Side-chain edits in a minibinder against a HEPN domain-containing protein

The target is a HEPN domain-containing protein, with this sequence: MTIKILLEKYRKASYAYSYALQQNYSYALRQNYSSEEADQKLQSIGRDLDEAGFNLRKAVEPYGSDYLNKMSSLIITQLYKQGSYISALIDNKEKYLIKAFEDFNKASEAVDKFIEELDL

The starting binder: SVAEIIRYAGSDGAMFSRGFVDFSRVFIYINRDSPEIEELKSVIQEIVDSGAVDPESAEEIRRILQ

Predicted structure:
């Protein structure tokens, strides 16, 4: 399995987690009830993200520290900005929402560009 | 460095606690067999101990670090 495919799997898992987190939070708060089923589903999707990230890291390690560091920086930044945007939505932090969204998009575009240019 | 990325993320943690929880969980799992893992955990613990994230998020991160 190529590094490009593994990175694409990580990106899909990351988006699936972000979507599930947003839906789980909106659903629980709007329904005035924390669903055990929704929490279990979120945990399962979170484990898929964790494994996709680990598999990607292990596949990249043999190609050297420079490549590992570049990829790690991109995916870590995107993950953090994604989570920050979701936090701004969930906590209704309107003053920070526009910046959080812009940062999330920029980080996601940087990962997408890296994937498009990847020759491994 | 990875430690620098963590500290940068933590500087925003007071505003985006949920983002830092998700970051911490995935990041620790991805790096669980790294020789630097204890240093990375220590940096995350410092951020939590500084009061940068809300109490519920801090408790969740402490579980992740165990």
């Amino acid at each position: 399995m190529t590094i490009k495919i593994l990175l694409e799997k990580y990106r899909k898992a990351s988006y699936a987690y972000s979507y599930a987190l947003q839906q789980n939070y909106s659903y629980a708060l709007r329904q005035n009830y924390s669903s055990e089923e929704a929490d279990q589903k979120l945990q399962s999707i979170g484990r898929d993200l964790d494994e996709a990230g680990f598999n990607l890291r292990k596949a990249v390690e043999p190609y050297g520290s420079d490549y590992l560091n570049k990829m790690s920086s991109l995916i870590i930044t995107q993950l953090y900005k994604q989570g920050s945007y979701i936090s701004a939505l969930i906590d209704n932090k309107e003053k920070y929402l526009i910046k959080a969204f812009e940062d999330f998009n920029k980080a996601s575009e940087a990962v997408d560009k890296f994937i498009e240019e990847l020759d491994l | 460095s990875v430690a620098e990325i963590i500290r940068y993320a933590g500087s925003d943690g007071a505003m985006f606690s949920r983002g830092f929880v998700d970051f911490s969980r995935v990041f620790i799992y991805i790096n669980r067999d790294s020789p630097e893992i204890e240093e990375l955990k220590s940096v995350i613990q410092e951020i939590v101990d500084s009061g940068a994230v809300d109490p519920e998020s801090a408790e969740e991160i402490r579980r992740i670090l165990q």

All structures and outcomes here come from computed predictions of the interface, not from measurements.

Variant 1. The edit V26->F enlarges a side chain in the binder's second helix, where valine rests against target L49 and L79. It is predicted to boost binding, and this variant becomes the running best. The ring keeps both neighbours and also reaches target Y10, D50, G53 and I75, while binder M15 trades target K93 and Y96 for Y80. Phenylalanine probably helps by covering surface that valine is too short to reach.

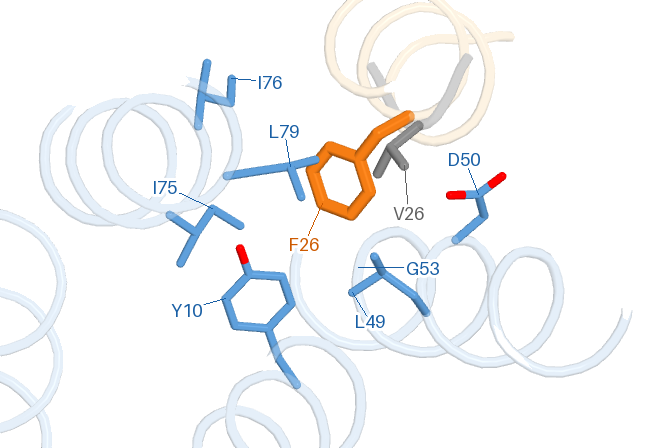
V26->F among target Y10, L49, D50, G53, I75 and L79, with the old side chain gray, the new one orange and target residues blue. Each close-up shows one of several predicted models, with close polar atoms joined by dashes; the description keeps to bonds found in a majority of the models.

Variant 2. S17->H and N31->Q alter opposite ends of the second helix. Binder S17 has no steady partner, and N31 only grazes target R57. The modelled interaction gets much weaker, and neither edit is kept. The binder can no longer be placed on the target with confidence, so there are no new contacts to explain the loss or tie it to either edit.

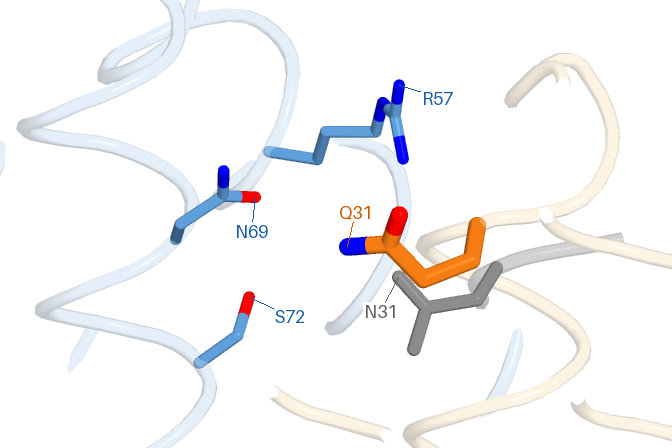
N31->Q near target R57, N69 and S72.

Variant 3. R25->E and R32->A replace two binder arginines. R25, in the second helix, hydrogen-bonds to target Y17 and forms a salt bridge with target D50; R32, in the following loop, lies against target F54. The pair is predicted to diminish binding sharply and is dropped. No reliable binding arrangement emerges. Repulsion between the new glutamate and target D50 is plausible, although shortening residue 32 may contribute too.

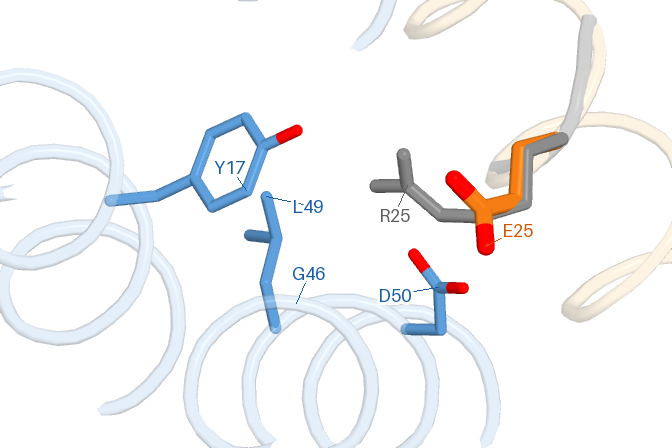
R25->E, laid onto the earlier design's pose, with target Y17, G46, L49 and D50.

Variant 4. S17->T and D22->P both fall in the second helix, where binder S17 lacks a lasting contact and D22 touches and hydrogen-bonds to target Y17. The modelled interaction gets weaker, so variant 1 remains the running best. The binder's placement becomes uncertain. Proline cannot reproduce aspartate's side-chain hydrogen bond and tends to distort helices, which makes it the likelier cause, though it is not tested alone.

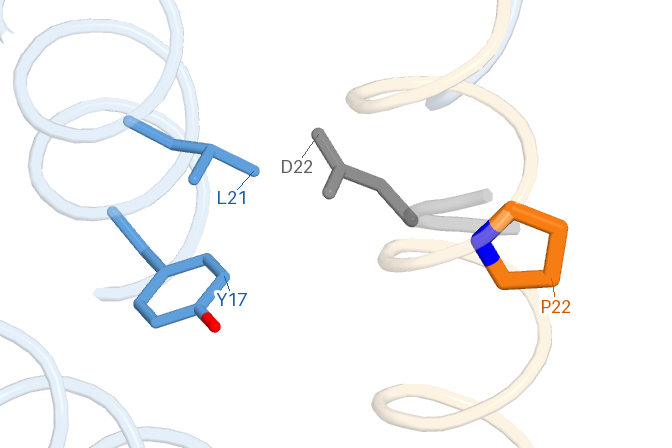
D22->P beside target Y17 and L21.

Variant 5. G13->P and F16->S change the loop between the binder's first two helices, at positions with no steady hold on the target. Together they are predicted to boost binding greatly, and both enter the running best. P13 lies against target Y96 and makes a backbone hydrogen bond to K93, while S16 forms backbone and side-chain hydrogen bonds with target S87. The binder shifts, bringing its I5, Y8 and D12 against target Y80; its R25 loses the hydrogen bond to target Y17, and its F26 leaves target Y10 and G53. Proline may stiffen the loop while serine supplies a small polar partner, but their shares cannot be separated.

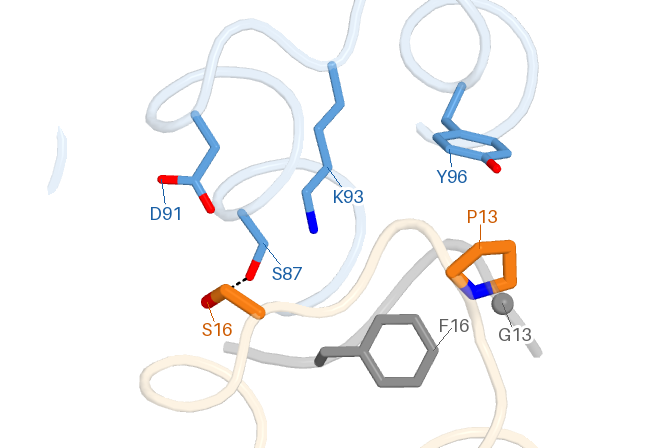
G13->P and F16->S with target S87, D91, K93 and Y96.

Variant 6. F26->S and N31->M return to the second helix. Binder F26 now touches target Y17, G46, L49, D50 and L79, whereas N31 merely brushes target R57, S72 and I76. The modelled interaction gets stronger, and both edits are carried forward. S26 hydrogen-bonds to target D50, and M31 settles against the residues that asparagine only brushed. Binder V2 gains contact with target I76 and binder I30 with target D50, though R25 loses its salt bridge. Methionine's flexible, nonpolar chain plausibly fills its site better. Serine may be a gain in itself, or a cost that methionine outweighs.

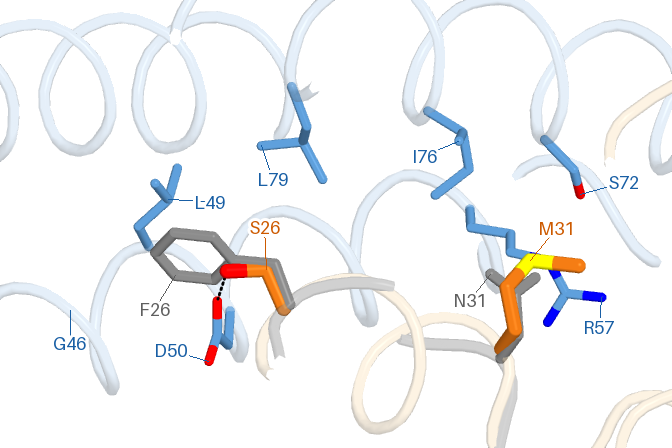
F26->S and N31->M with target G46, L49, D50, R57, S72, I76 and L79.

Variant 7. A9->L enlarges a first-helix residue resting on target Y80, and S26->R replaces the serine bonded to target D50. This combination is predicted to diminish binding, leaving variant 6 as the running best. R26 forms a salt bridge with target D50 and a hydrogen bond to Y17, and L9 stays on target Y80 with an added backbone hydrogen bond. However, binder I5 and Y8 both lose that ring, and I5 also loses target I76. The larger side chains may gain their own contacts by displacing the first helix.

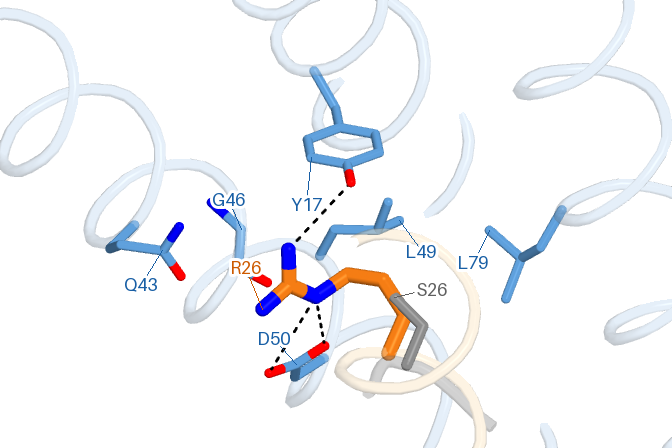
S26->R among target Y17, Q43, G46, L49, D50 and L79.

Variant 8. I5->A and Y8->L shrink two first-helix side chains. Binder I5 touches target S73, I76 and Y80, and binder Y8 also leans on Y80. Predicted binding is essentially unchanged, and the edits are not retained. A5 only skims target I76, T77 and Y80, while L8 maintains contact with Y80. Neither original side chain seems essential, unless the two edits offset each other.

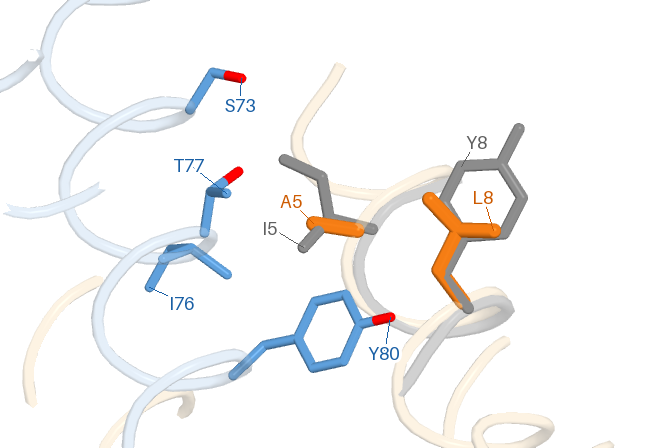
I5->A and Y8->L with target S73, I76, T77 and Y80.

Variant 9. Y8->E puts a charge where the binder meets target Y80, and G19->A adds a methyl group at a second-helix position just within reach of target S87. The modelled interaction stays about level, so the running best stands. E8 still touches target Y80 and adds a salt bridge to K81; A19 meets target G83, and binder M15 gains target S84. These additions bring no evident benefit, perhaps partly because pairing charges costs them favourable contact with water.

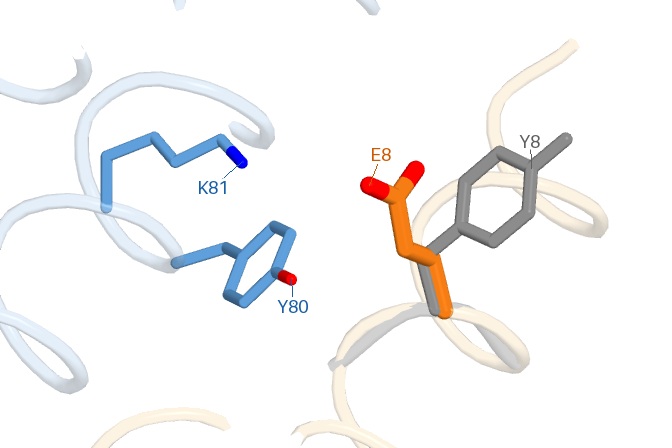
Y8->E beside target Y80 and K81.

Variant 10. I5->W and F23->Y modify residues on the first and second helices that share target I76 and Y80. I5 also touches target S73, and F23 target L79. A large drop in binding is predicted, and both edits are discarded. W5 retains only I76, Y23 keeps the phenylalanine's partners, and binder V2 loses target S72. Tryptophan may be too bulky here, or the tyrosine hydroxyl may be poorly accommodated among nonpolar neighbours.

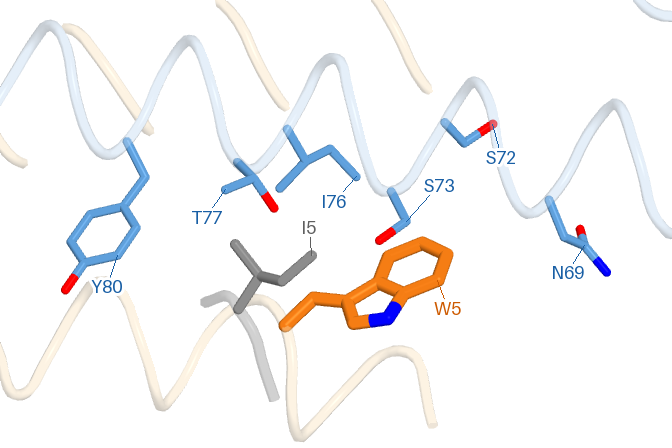
I5->W with target N69, S72, S73, I76, T77 and Y80.

Variant 11. D12->Q is a single edit in the binder's loop, where aspartate rests on target Y80 and hydrogen-bonds to both Y80 and S84. The modelled interaction gets weaker, and aspartate stays. Glutamine still touches Y80 but makes neither hydrogen bond. Binder I5 also loses Y80, although R25 regains its salt bridge with target D50. A short carboxylate appears to suit the two target hydroxyls better than a longer, neutral amide.

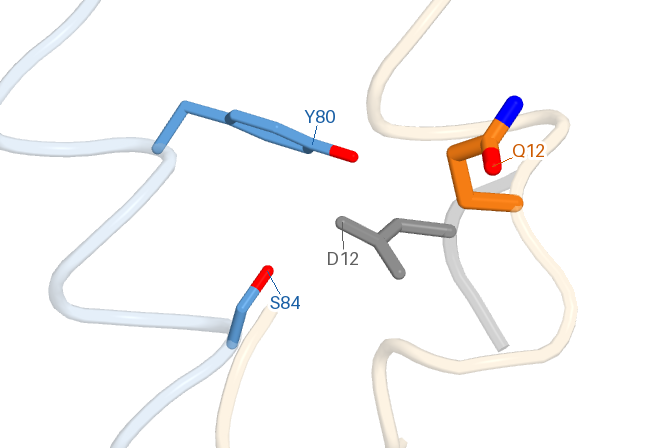
D12->Q beside target Y80 and S84.

Variant 12. D12->P replaces the same partner of target Y80 and S84, while R32->K exchanges the loop arginine lying on target F54. These edits are predicted to diminish binding markedly and are not adopted. Neither new residue holds a steady contact, and binder V2 and I5 lose target S72 and S73, respectively. The missing aspartate hydrogen bonds probably matter, as in variant 11, but an altered loop shape or the lost F54 contact could add to the effect.

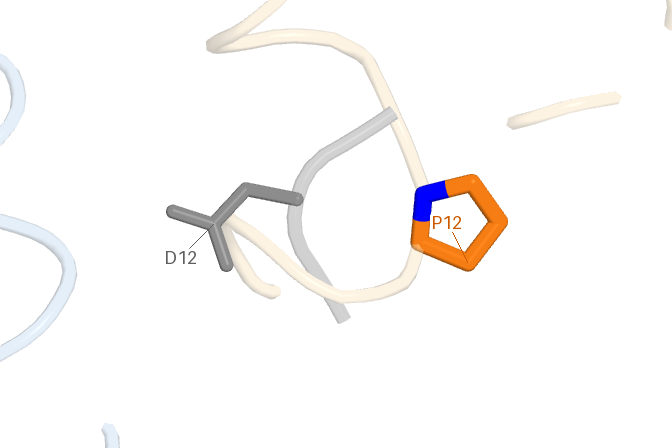
D12->P, with the old binder laid onto the new pose and no target residue near enough to draw.

Variant 13. D12->F and M15->L place two different hydrophobic side chains in the loop. Binder D12 bonds to target Y80 and S84, and M15 sits against target Y80 and G83. The modelled interaction gets far weaker, and the running best is unchanged. L15 preserves methionine's contacts and adds target S84, but F12 scarcely reaches Y80. Binder V2 loses target S72, and I5 loses target Y80. Position 12 is the likelier source of the loss, since a phenyl ring cannot replace the carboxylate's hydrogen bonds.

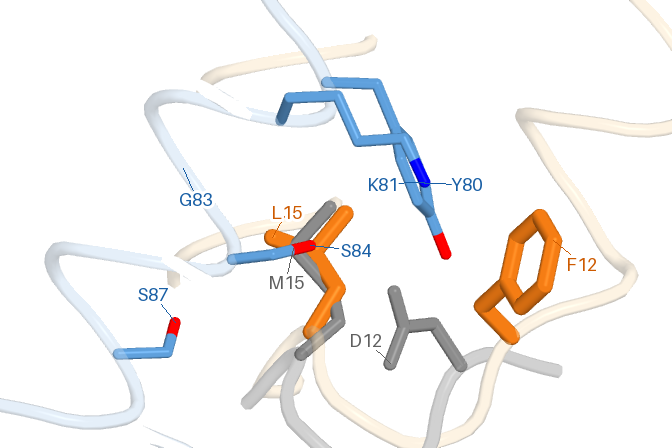
D12->F and M15->L with target Y80, K81, G83, S84 and S87.

Variant 14. D12->Y, on its own, substitutes a hydroxyl-bearing ring for the aspartate linking target Y80 and S84. It is predicted to diminish binding greatly and is set aside. Tyrosine makes only glancing contact with Y80, and binder V2 and I5 lose target I76 and Y80, respectively. New links from binder D22 to target Q82 and from binder R25 to target D50 do not compensate. Position 12 seems to need a polar group at a short reach, which tyrosine cannot offer.

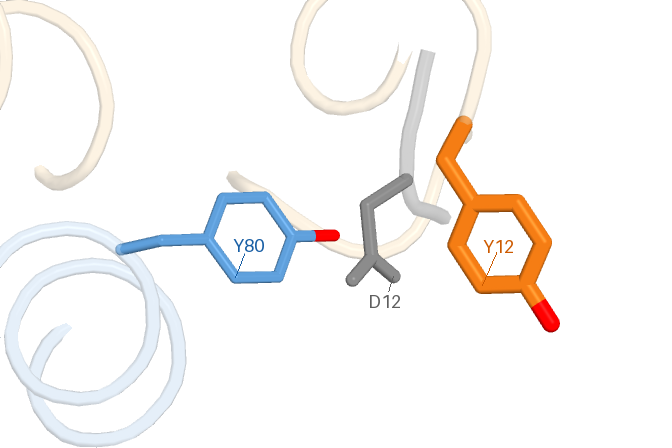
D12->Y near target Y80, with the old binder laid onto the new pose.

Variant 15. Y8->E is paired with Y29->F. Binder Y8 touches target Y80, while Y29, in the second helix, lies against target D50 and F54 and hydrogen-bonds to E51. Little changes in predicted binding, and neither edit is kept. E8 remains on Y80, and F29 touches D50, E51 and F54 without the hydrogen bond. This suggests that the hydroxyl at position 29 is dispensable while the ring stays in place.

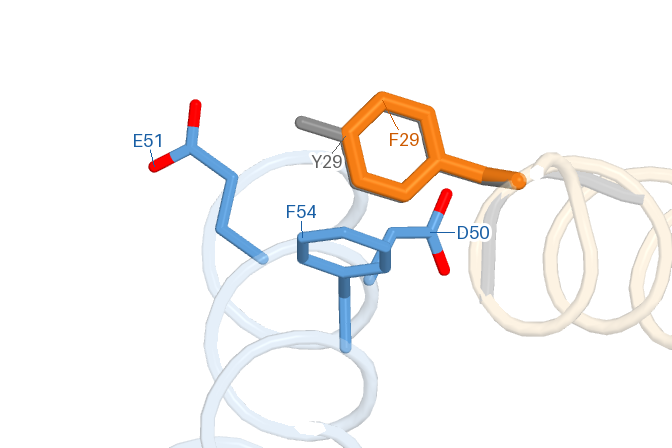
Y29->F with target D50, E51 and F54.

Variant 16. S1->N changes the binder's first residue, which lightly touches target S73. The modelled interaction is about as strong as before, so serine remains. Asparagine makes the same marginal contact, as might be expected of a chain end at the rim of an interface.

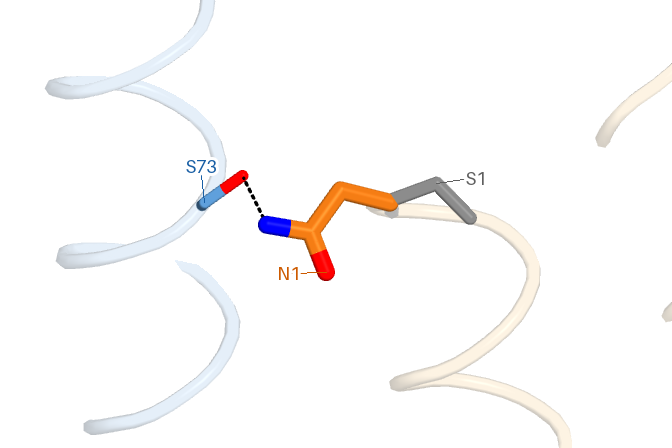
S1->N beside target S73.

Variant 17. Y8->E, at the contact with target Y80, now accompanies V48->A, at a third-helix position with no steady target partner. Predicted binding holds about even, and the edits are not carried forward. E8 again rests on Y80, and A48 makes no lasting contact. Position 8 appears tolerant, since tyrosine, leucine and glutamate can all lie against the target's ring.

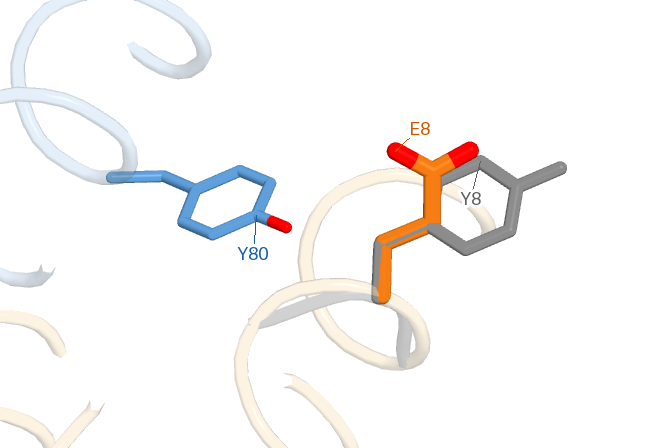
Y8->E beside target Y80.

The best design overall is variant 6, which is predicted to bind much more strongly than the start. It carries G13->P, F16->S, V26->S (by way of phenylalanine) and N31->M.

Its sequence: SVAEIIRYAGSDPAMSSRGFVDFSRSFIYIMRDSPEIEELKSVIQEIVDSGAVDPESAEEIRRILQ

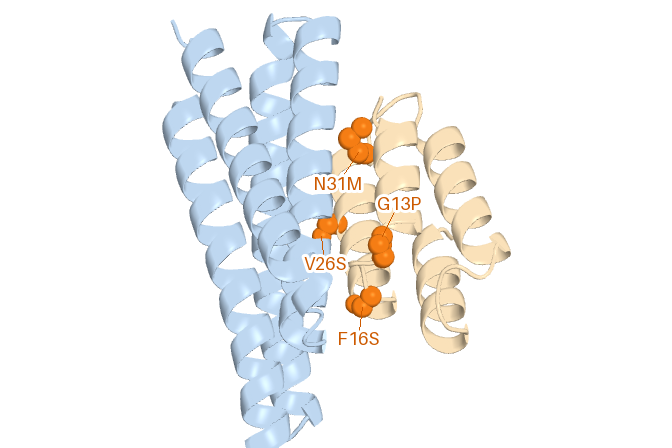
The whole final complex, with the target pale blue, the binder pale orange and side chains that differ from the start as orange spheres.

Against this target, the predictions favor a binder loop with short, well-placed hydrogen-bonding groups. The clearest case is aspartate at position 12, which links target Y80 and S84: glutamine alone lowers predicted binding, and tyrosine alone lowers it greatly. Proline at 13 and serine at 16 are favored as a pair, engaging target K93, Y96 and S87.

Along the helices, the favored design covers target I76 and Y80 with largely nonpolar side chains, including binder V2, I5, A9, F23, F27 and M31, while binder Y29, I30 and the adjoining R32 lie on target F54. Position 26 does better with phenylalanine than valine, and better again with serine facing target D50 when methionine occupies 31. Binder D22 bonds to target Y17, and binder D33 pairs with target R57 and K58, though neither contribution is isolated. Binder positions 1, 8, 19 and 48 appear to tolerate the substitutions tried, as does 29 when its ring is kept.

The predictions argue most directly against replacing binder D12. Less certainly, because these edits come paired with others, they disfavor proline within the second helix, an acid at 25 facing target D50, and added bulk at 5, 9 or 23 around target I76 and Y80. They favor preserving the loop's hydrogen bonds and the fit of the helices over simply adding contacts.